# Side-chain edits to a minibinder against octanoyltransferase

Target, octanoyltransferase: MSELRFVRMGFGADRVEYQEAWDEQRRVHAARFVDEVPDTVLLLEHPPVYTAGRRTEDSERPLDGTPVIDVDRGGKITWHGPGQLVGYPIQKLPRPVDVVAHVRRLEEALIRTCAEFGLETSRVEGRSGVWVLGDPVEQRPVLGGLSLDFDPRLSDDEFDPRLNGPEYAPSNAGQRREDRKIAAIGIRVAKGVTMHGFALNVNPDNKWFDKIIPCGIRDAGVASLANELGRDVTIEEVLPVAERHLRDVLENAELKPRVIEKTPA

Starting minibinder, 83 residues: DEYIKIYFLEKEGNNYVVIYHSYLKVAIIYNLDSDDEFDEEPGEVEIELNVDIESEEDARLILDDHVEDQKEFYELVRELRGR

Folding the sequences together gives this model.
Amino acid sequence: MSELRFVRMGFGADRVEYQEAWDEQRRVHAARFVDEVPDTVLLLEHPPVYTAGRRTEDSERPLDGTPVIDVDRGGKITWHGPGQLVGYPIQKLPRPVDVVAHVRRLEEALIRTCAEFGLETSRVEGRSGVWVLGDPVEQRPVLGGLSLDFDPRLSDDEFDPRLNGPEYAPSNAGQRREDRKIAAIGIRVAKGVTMHGFALNVNPDNKWFDKIIPCGIRDAGVASLANELGRDVTIEEVLPVAERHLRDVLENAELKPRVIEKTPA
Amino acid sequence: DEYIKIYFLEKEGNNYVVIYHSYLKVAIIYNLDSDDEFDEEPGEVEIELNVDIESEEDARLILDDHVEDQKEFYELVRELRGR
């Protein structure tokens, strides 16, 4: 197996425009398909940008001049910008393709990255990404494989039944403290090679999260390493840690995510 | 009454099928007329997660993007191999 290649595309003053990063993903994807490059992770920071899915209404679009990139995926408007570490793994997956396993590997790397900075994070049943739990796991009822406290803000269209199991915390719908997303994950596989990836909130300015709400998406409960830890945390500090954990999970054929121990109520 | 929706679509002389699992939110695209030398099996399989397909128009939009991406993909691959 070829060694996983990391490419730091640009950060800070060298932040990479969304379209430029997309063009590079396509180039690396084709090169990976023909085996001219090893599995590659592109790491970068974008200037402020919103991506809007097919069902984003005009009233949900920001009005402050921030670029909006229309994308042909389902889902909601999302934000990238300063303080968010973006990673695009371009990896040829073994056949048969198991996209759920790939998502779980990315989640594990991000959970381990956060833990190294002293922040405990988790997976939540039916939801993609990495979360800071609002309520302790032992206060969340469990029946079978899915939580009875299903988050009422999750529509049927947003619930992903592939994202559950012993490594996922039950949903915390209607509890006193909200779960807060610290990292988003989205994956596409074409010709057996992955595209897109993750966005980890390291130290984004809180003003950007406030602007997302007026766009009609109630993403109540967003987190960042800096806010949750109550101190300055920079992408420069996080990069080598994230690279190490990404290498560990993406090169490891036998990934075993941490099982969530669910205490009877 | 099924979670699986199947859309048969023609684009640029090729017949495609878009298979959508509405519970899993996964779309799989096959080119039924592909004899692409780069594929290990007949047809091309693309998998997308977190997509919403409620109509043939939605499936058409996803297919249109796939076809455009494939054109660039094949150009890049040929450039890399044909040099």

The site centered on a target strand running from Ile185 to Ala190, with Val99 and Val103 nearby. A target helix offered a nonpolar patch at Ala30, Phe33 and Val34. Much of the remaining site was positively charged, including Arg26, Arg54, Arg55, Arg73, Arg95, Arg188 and Lys191. The binder met this surface with its fourth strand, its helix and several acidic loop residues.

All structures and binding outcomes below were computed, and none was measured.

## The binder helix and the paired strands

Step 1 put glutamate in place of Asp69, a binder helix residue that had formed a salt bridge with target Arg188. The likely effect, as modelled, was stronger binding, and the variant became the current lead. Glu69 paired with target Arg26 while resting against Arg188, although binder Arg81 lost contact with target Val34. The extra methylene probably let the same negative charge reach a better-placed partner.

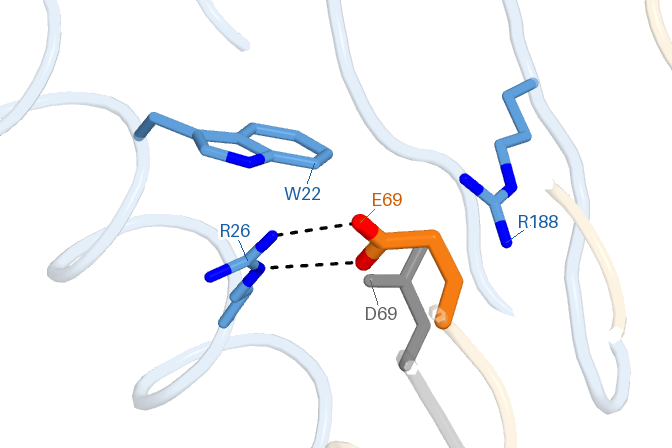
Glutamate in place of Asp69, with the old side chain gray, the new one orange, and target Trp22, Arg26 and Arg188 blue. The close-ups each come from a single predicted structure, whose polar contacts are dashed; a bond that most other predictions lack is treated as absent in the text.

Step 2 put tyrosine in place of Leu49 on the binder's fourth strand. The leucine had touched target Val103 and shared a backbone hydrogen bond with target Ile187. For this variant, predicted affinity improved, and the edit was carried forward. Tyr49 kept those interactions and also reached target Ser128, suggesting that the larger ring filled the space beside the strand more fully. Elsewhere, binder Val26 met target Val99 and binder Glu48 paired with target Arg188. Binder Glu41 lost its salt bridge to target Arg95, and Glu69 came off Arg188.

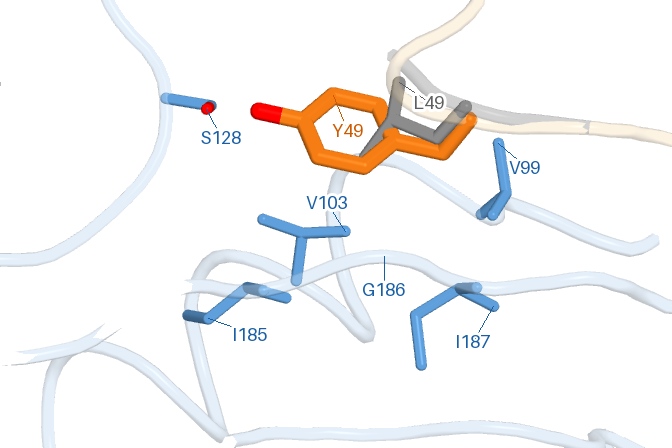
Tyrosine in place of Leu49, with target Val99, Val103, Ser128 and Ile185 to Ile187.

## Around the target's basic loops and nonpolar patch

Step 3 put leucine in place of Asp39, a binder loop residue paired with target Lys191. The edit appeared to have no effect on predicted binding, so the current lead stayed. Leu39 only grazed the lysine, while binder Tyr49 gained contact with target Ile187. The salt bridge may have been worth little, as is common where water competes for both charges.

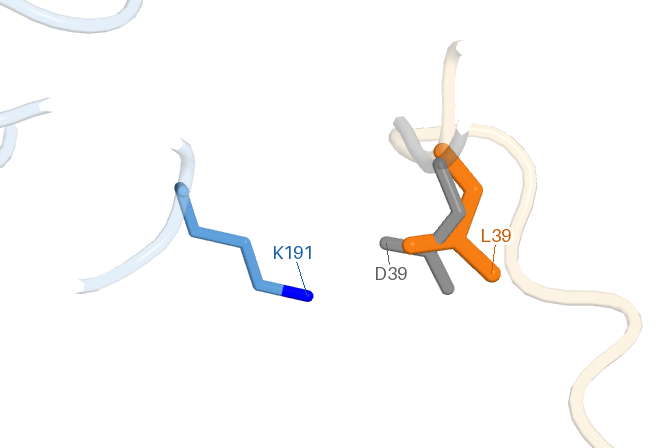
Leucine in place of Asp39, with target Lys191.

Step 4 assessed alanine in place of Ile62, which had lain against target Arg73 from the binder helix. The variant was predicted to perform like the current lead and was not kept. Ala62 made only a glancing contact with target Arg54. Binder Glu44 and Glu48 gained salt bridges to target Arg95 and Arg54, respectively, and binder Val51 met target Gly74. Target Arg188 lost its packing with Glu48 and its salt bridge with binder Asp65. These gains and losses may have cancelled.

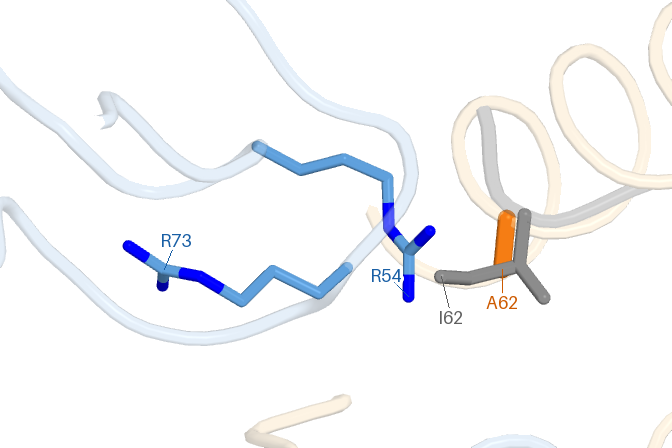
Alanine in place of Ile62, with target Arg54 and Arg73.

Step 5 put isoleucine in place of Val77, a binder helix residue resting on target Val34. The predicted result was parity in affinity, leaving the current lead unchanged. Ile77 touched target Ala30 and Phe33 instead, and binder Leu80 lost contact with Val34. The added carbon seemed to redistribute the nonpolar packing without improving it.

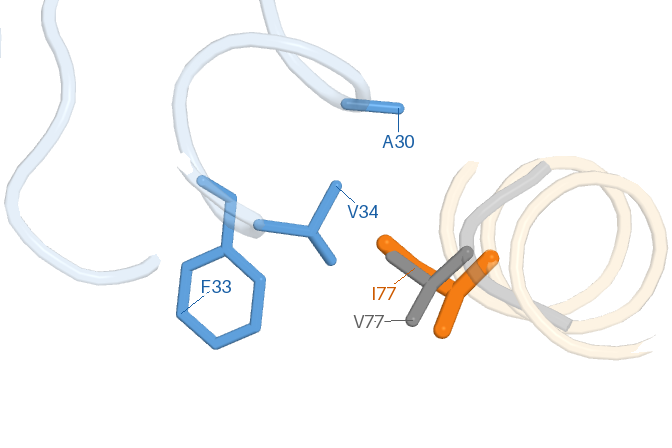
Isoleucine in place of Val77, with target Ala30, Phe33 and Val34.

## The binder loops and the helix tip

Step 6 put tyrosine in place of Ser55, a binder loop residue with no consistent target contact. The predicted effect was much weaker binding, and the serine stayed. Tyr55 found no lasting partner either, and the binder shifted on the target. Binder Glu69 and Glu72 gained salt bridges to target Arg188 and Arg26, but binder Glu40, Ile47 and Glu48 lost interactions with target Arg95, Val97 and Arg188, respectively. Direct contacts at the edited position did not explain the drop. Possibly the small serine supported the turn into the helix in a way that a bulky ring could not.

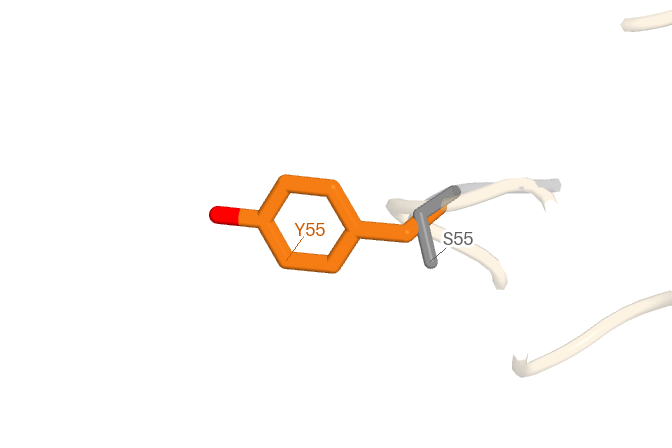
Tyrosine in place of Ser55, with the old binder overlaid on the variant's pose and no target residue near enough to draw.

Step 7 put aspartate in place of Arg81, which had touched target Val34 from the end of the binder helix. For this variant, computed affinity held steady, and the edit was not adopted. Asp81 had no persistent contact with the target. Tolerance of a charge reversal suggested that this position contributed little.

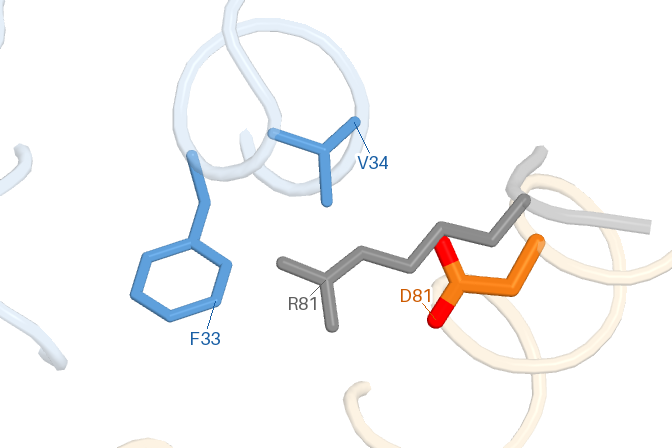
Aspartate in place of Arg81, with target Phe33 and Val34.

Step 8 put glycine in place of Phe38, a binder loop residue that had leaned on target Phe33. The edit appeared to leave modelled binding unchanged, and the current lead stood. Gly38 did not engage the target reliably. Salt bridges from binder Asp36 and Asp39 to target Lys191 also disappeared, as did that from binder Glu40 to target Arg95. Since these losses carried no evident cost, this stretch of loop was probably peripheral.

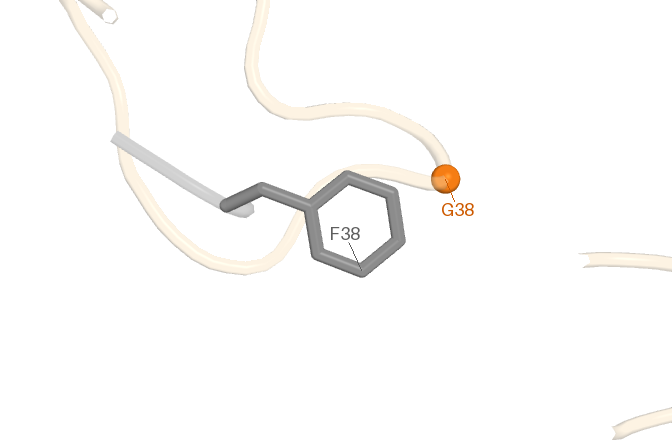
Glycine in place of Phe38, with the old binder overlaid on the variant's pose and no target residue within drawing range.

Step 9 assessed glutamine in place of Asn50, just past the binder's fourth strand. The asparagine had hydrogen-bonded to target Ser128 and the backbone of target Ile185. The variant underperformed the current lead in predicted binding and was dropped. Gln50 lost those bonds and merely brushed target Gly74 and Gly75, although binder Glu69 regained contact with target Arg188. Both side chains end in an amide, so the added length probably carried that group out of register with its partners.

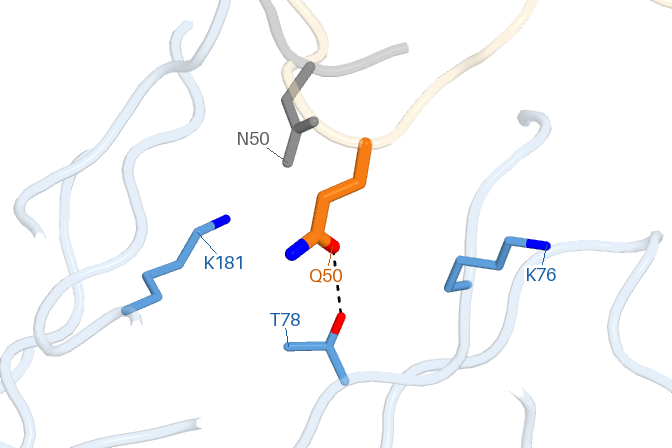
Glutamine in place of Asn50, with target Lys76, Thr78 and Lys181 and the old binder overlaid on the variant's pose.

Step 10 put alanine in place of Arg81, the binder residue that still lay against target Val34 in the current lead. The prediction was parity in affinity, and arginine was retained. Ala81 made no regular target contact, and binder Glu40 lost its pairing with target Arg95. Together with the aspartate variant, this implied that neither the arginine's length nor its charge was needed.

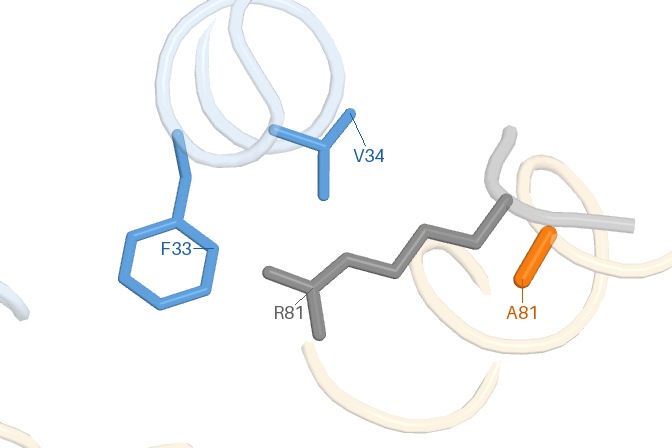
Alanine in place of Arg81, with target Phe33 and Val34.

Step 11 put tyrosine in place of Glu54, a binder loop residue that had formed a salt bridge with target Arg55. The expected effect was far weaker binding, and the edit was discarded. The variant could not be placed on the target with confidence, so its contacts could not be interpreted. Loss of the charge pair, poor accommodation of the ring, or both might have been responsible.

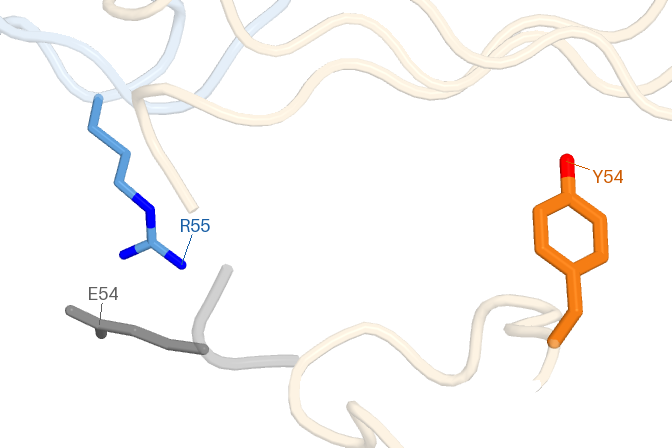
Tyrosine in place of Glu54, with target Arg55 and the variant overlaid on the earlier design's pose.

## Around target Arg188 and Phe33

Step 12 put alanine in place of Glu46 on the binder's fourth strand. The glutamate had lain along target Arg188 and formed a salt bridge with it. For this variant, predicted affinity improved, and it became the current lead. Ala46 scarcely reached target Val189, but binder His66 now contacted Arg188, binder Tyr49 contacted target Ile187, and binder Glu44 paired with target Arg95. With binder Glu48 and Asp65 already serving Arg188, removing another acid may have eased crowding and repulsion around the arginine.

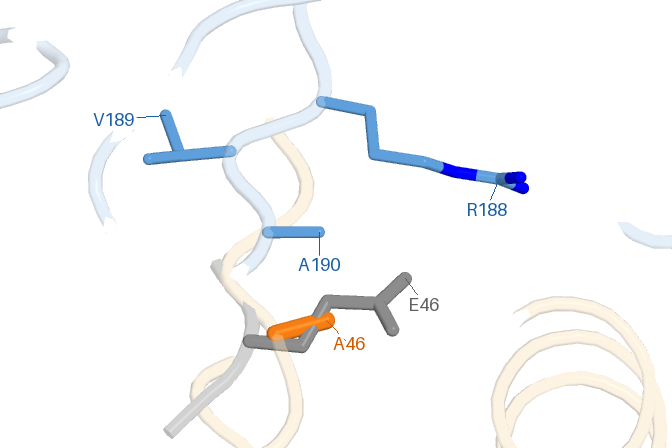
Alanine in place of Glu46, with target Arg188, Val189 and Ala190.

Step 13 put alanine in place of His66, the binder helix residue now resting against target Arg188. The edit appeared to make no difference to computed binding and was not carried forward. Ala66 hardly met the arginine, while binder Glu69 settled against it and binder Asp58 against target Arg55. Those contacts may have compensated for the missing ring.

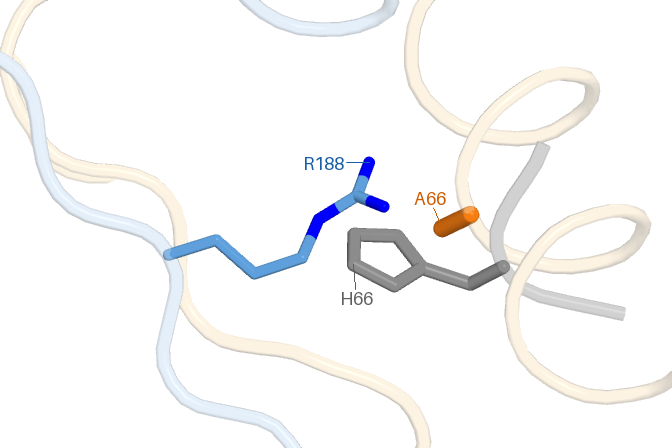
Alanine in place of His66, with target Arg188.

Step 14 assessed methionine in place of Phe38, the binder loop residue touching target Phe33. The variant was predicted to match the current lead, which was retained. Met38 only skimmed Phe33. As with glycine at this position, the result suggested that the aromatic contact was dispensable.

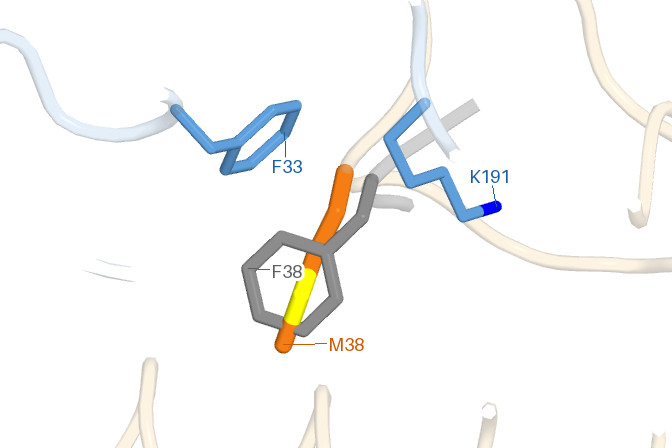
Methionine in place of Phe38, with target Phe33 and Lys191.

## The whole interface

The best design came from step 12 and combined glutamate in place of Asp69, tyrosine in place of Leu49 and alanine in place of Glu46. Its predicted binding was far better than that of the start, and its interface was modelled with confidence.

Final sequence: DEYIKIYFLEKEGNNYVVIYHSYLKVAIIYNLDSDDEFDEEPGEVAIEYNVDIESEEDARLILDDHVEEQKEFYELVRELRGR

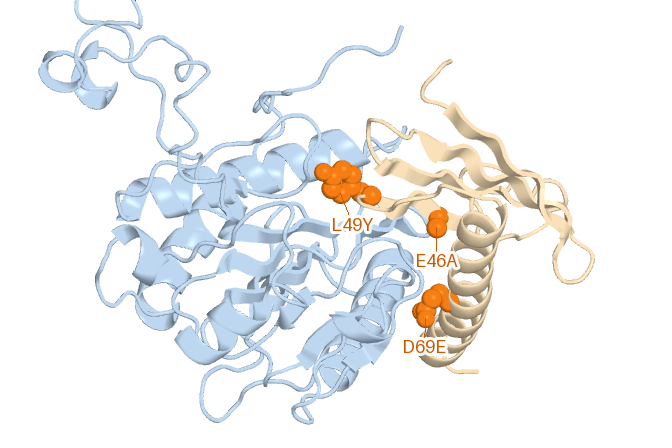
The whole final complex, with the target pale blue, the binder pale orange and the side chains that differ from the start as orange spheres.

The predictions favored a binder strand paired with the target strand, with backbone hydrogen bonds from binder Ile47 and Tyr49 to target Val189 and Ile187. Along this part of the binder, they preferred alanine to glutamate at 46, the larger tyrosine to leucine at 49, and the shorter amide of asparagine at 50. They also favored glutamate at binder position 69, reaching target Arg26, and at 54, facing target Arg55. Even on this basic surface, an acid's placement seemed to matter more than simply having more negative charge.

Binder Phe73, Leu76, Val77 and Leu80 covered the target's nonpolar helix patch, although only position 77 was varied, and only conservatively. Binder positions 38, 39, 62, 66 and 81 tolerated the edits tried without predicted benefit. The predictions argued against crowding acids around target Arg188, against lengthening binder Asn50 and, most strongly, against tyrosine at binder position 54 or 55 in the loop before the helix.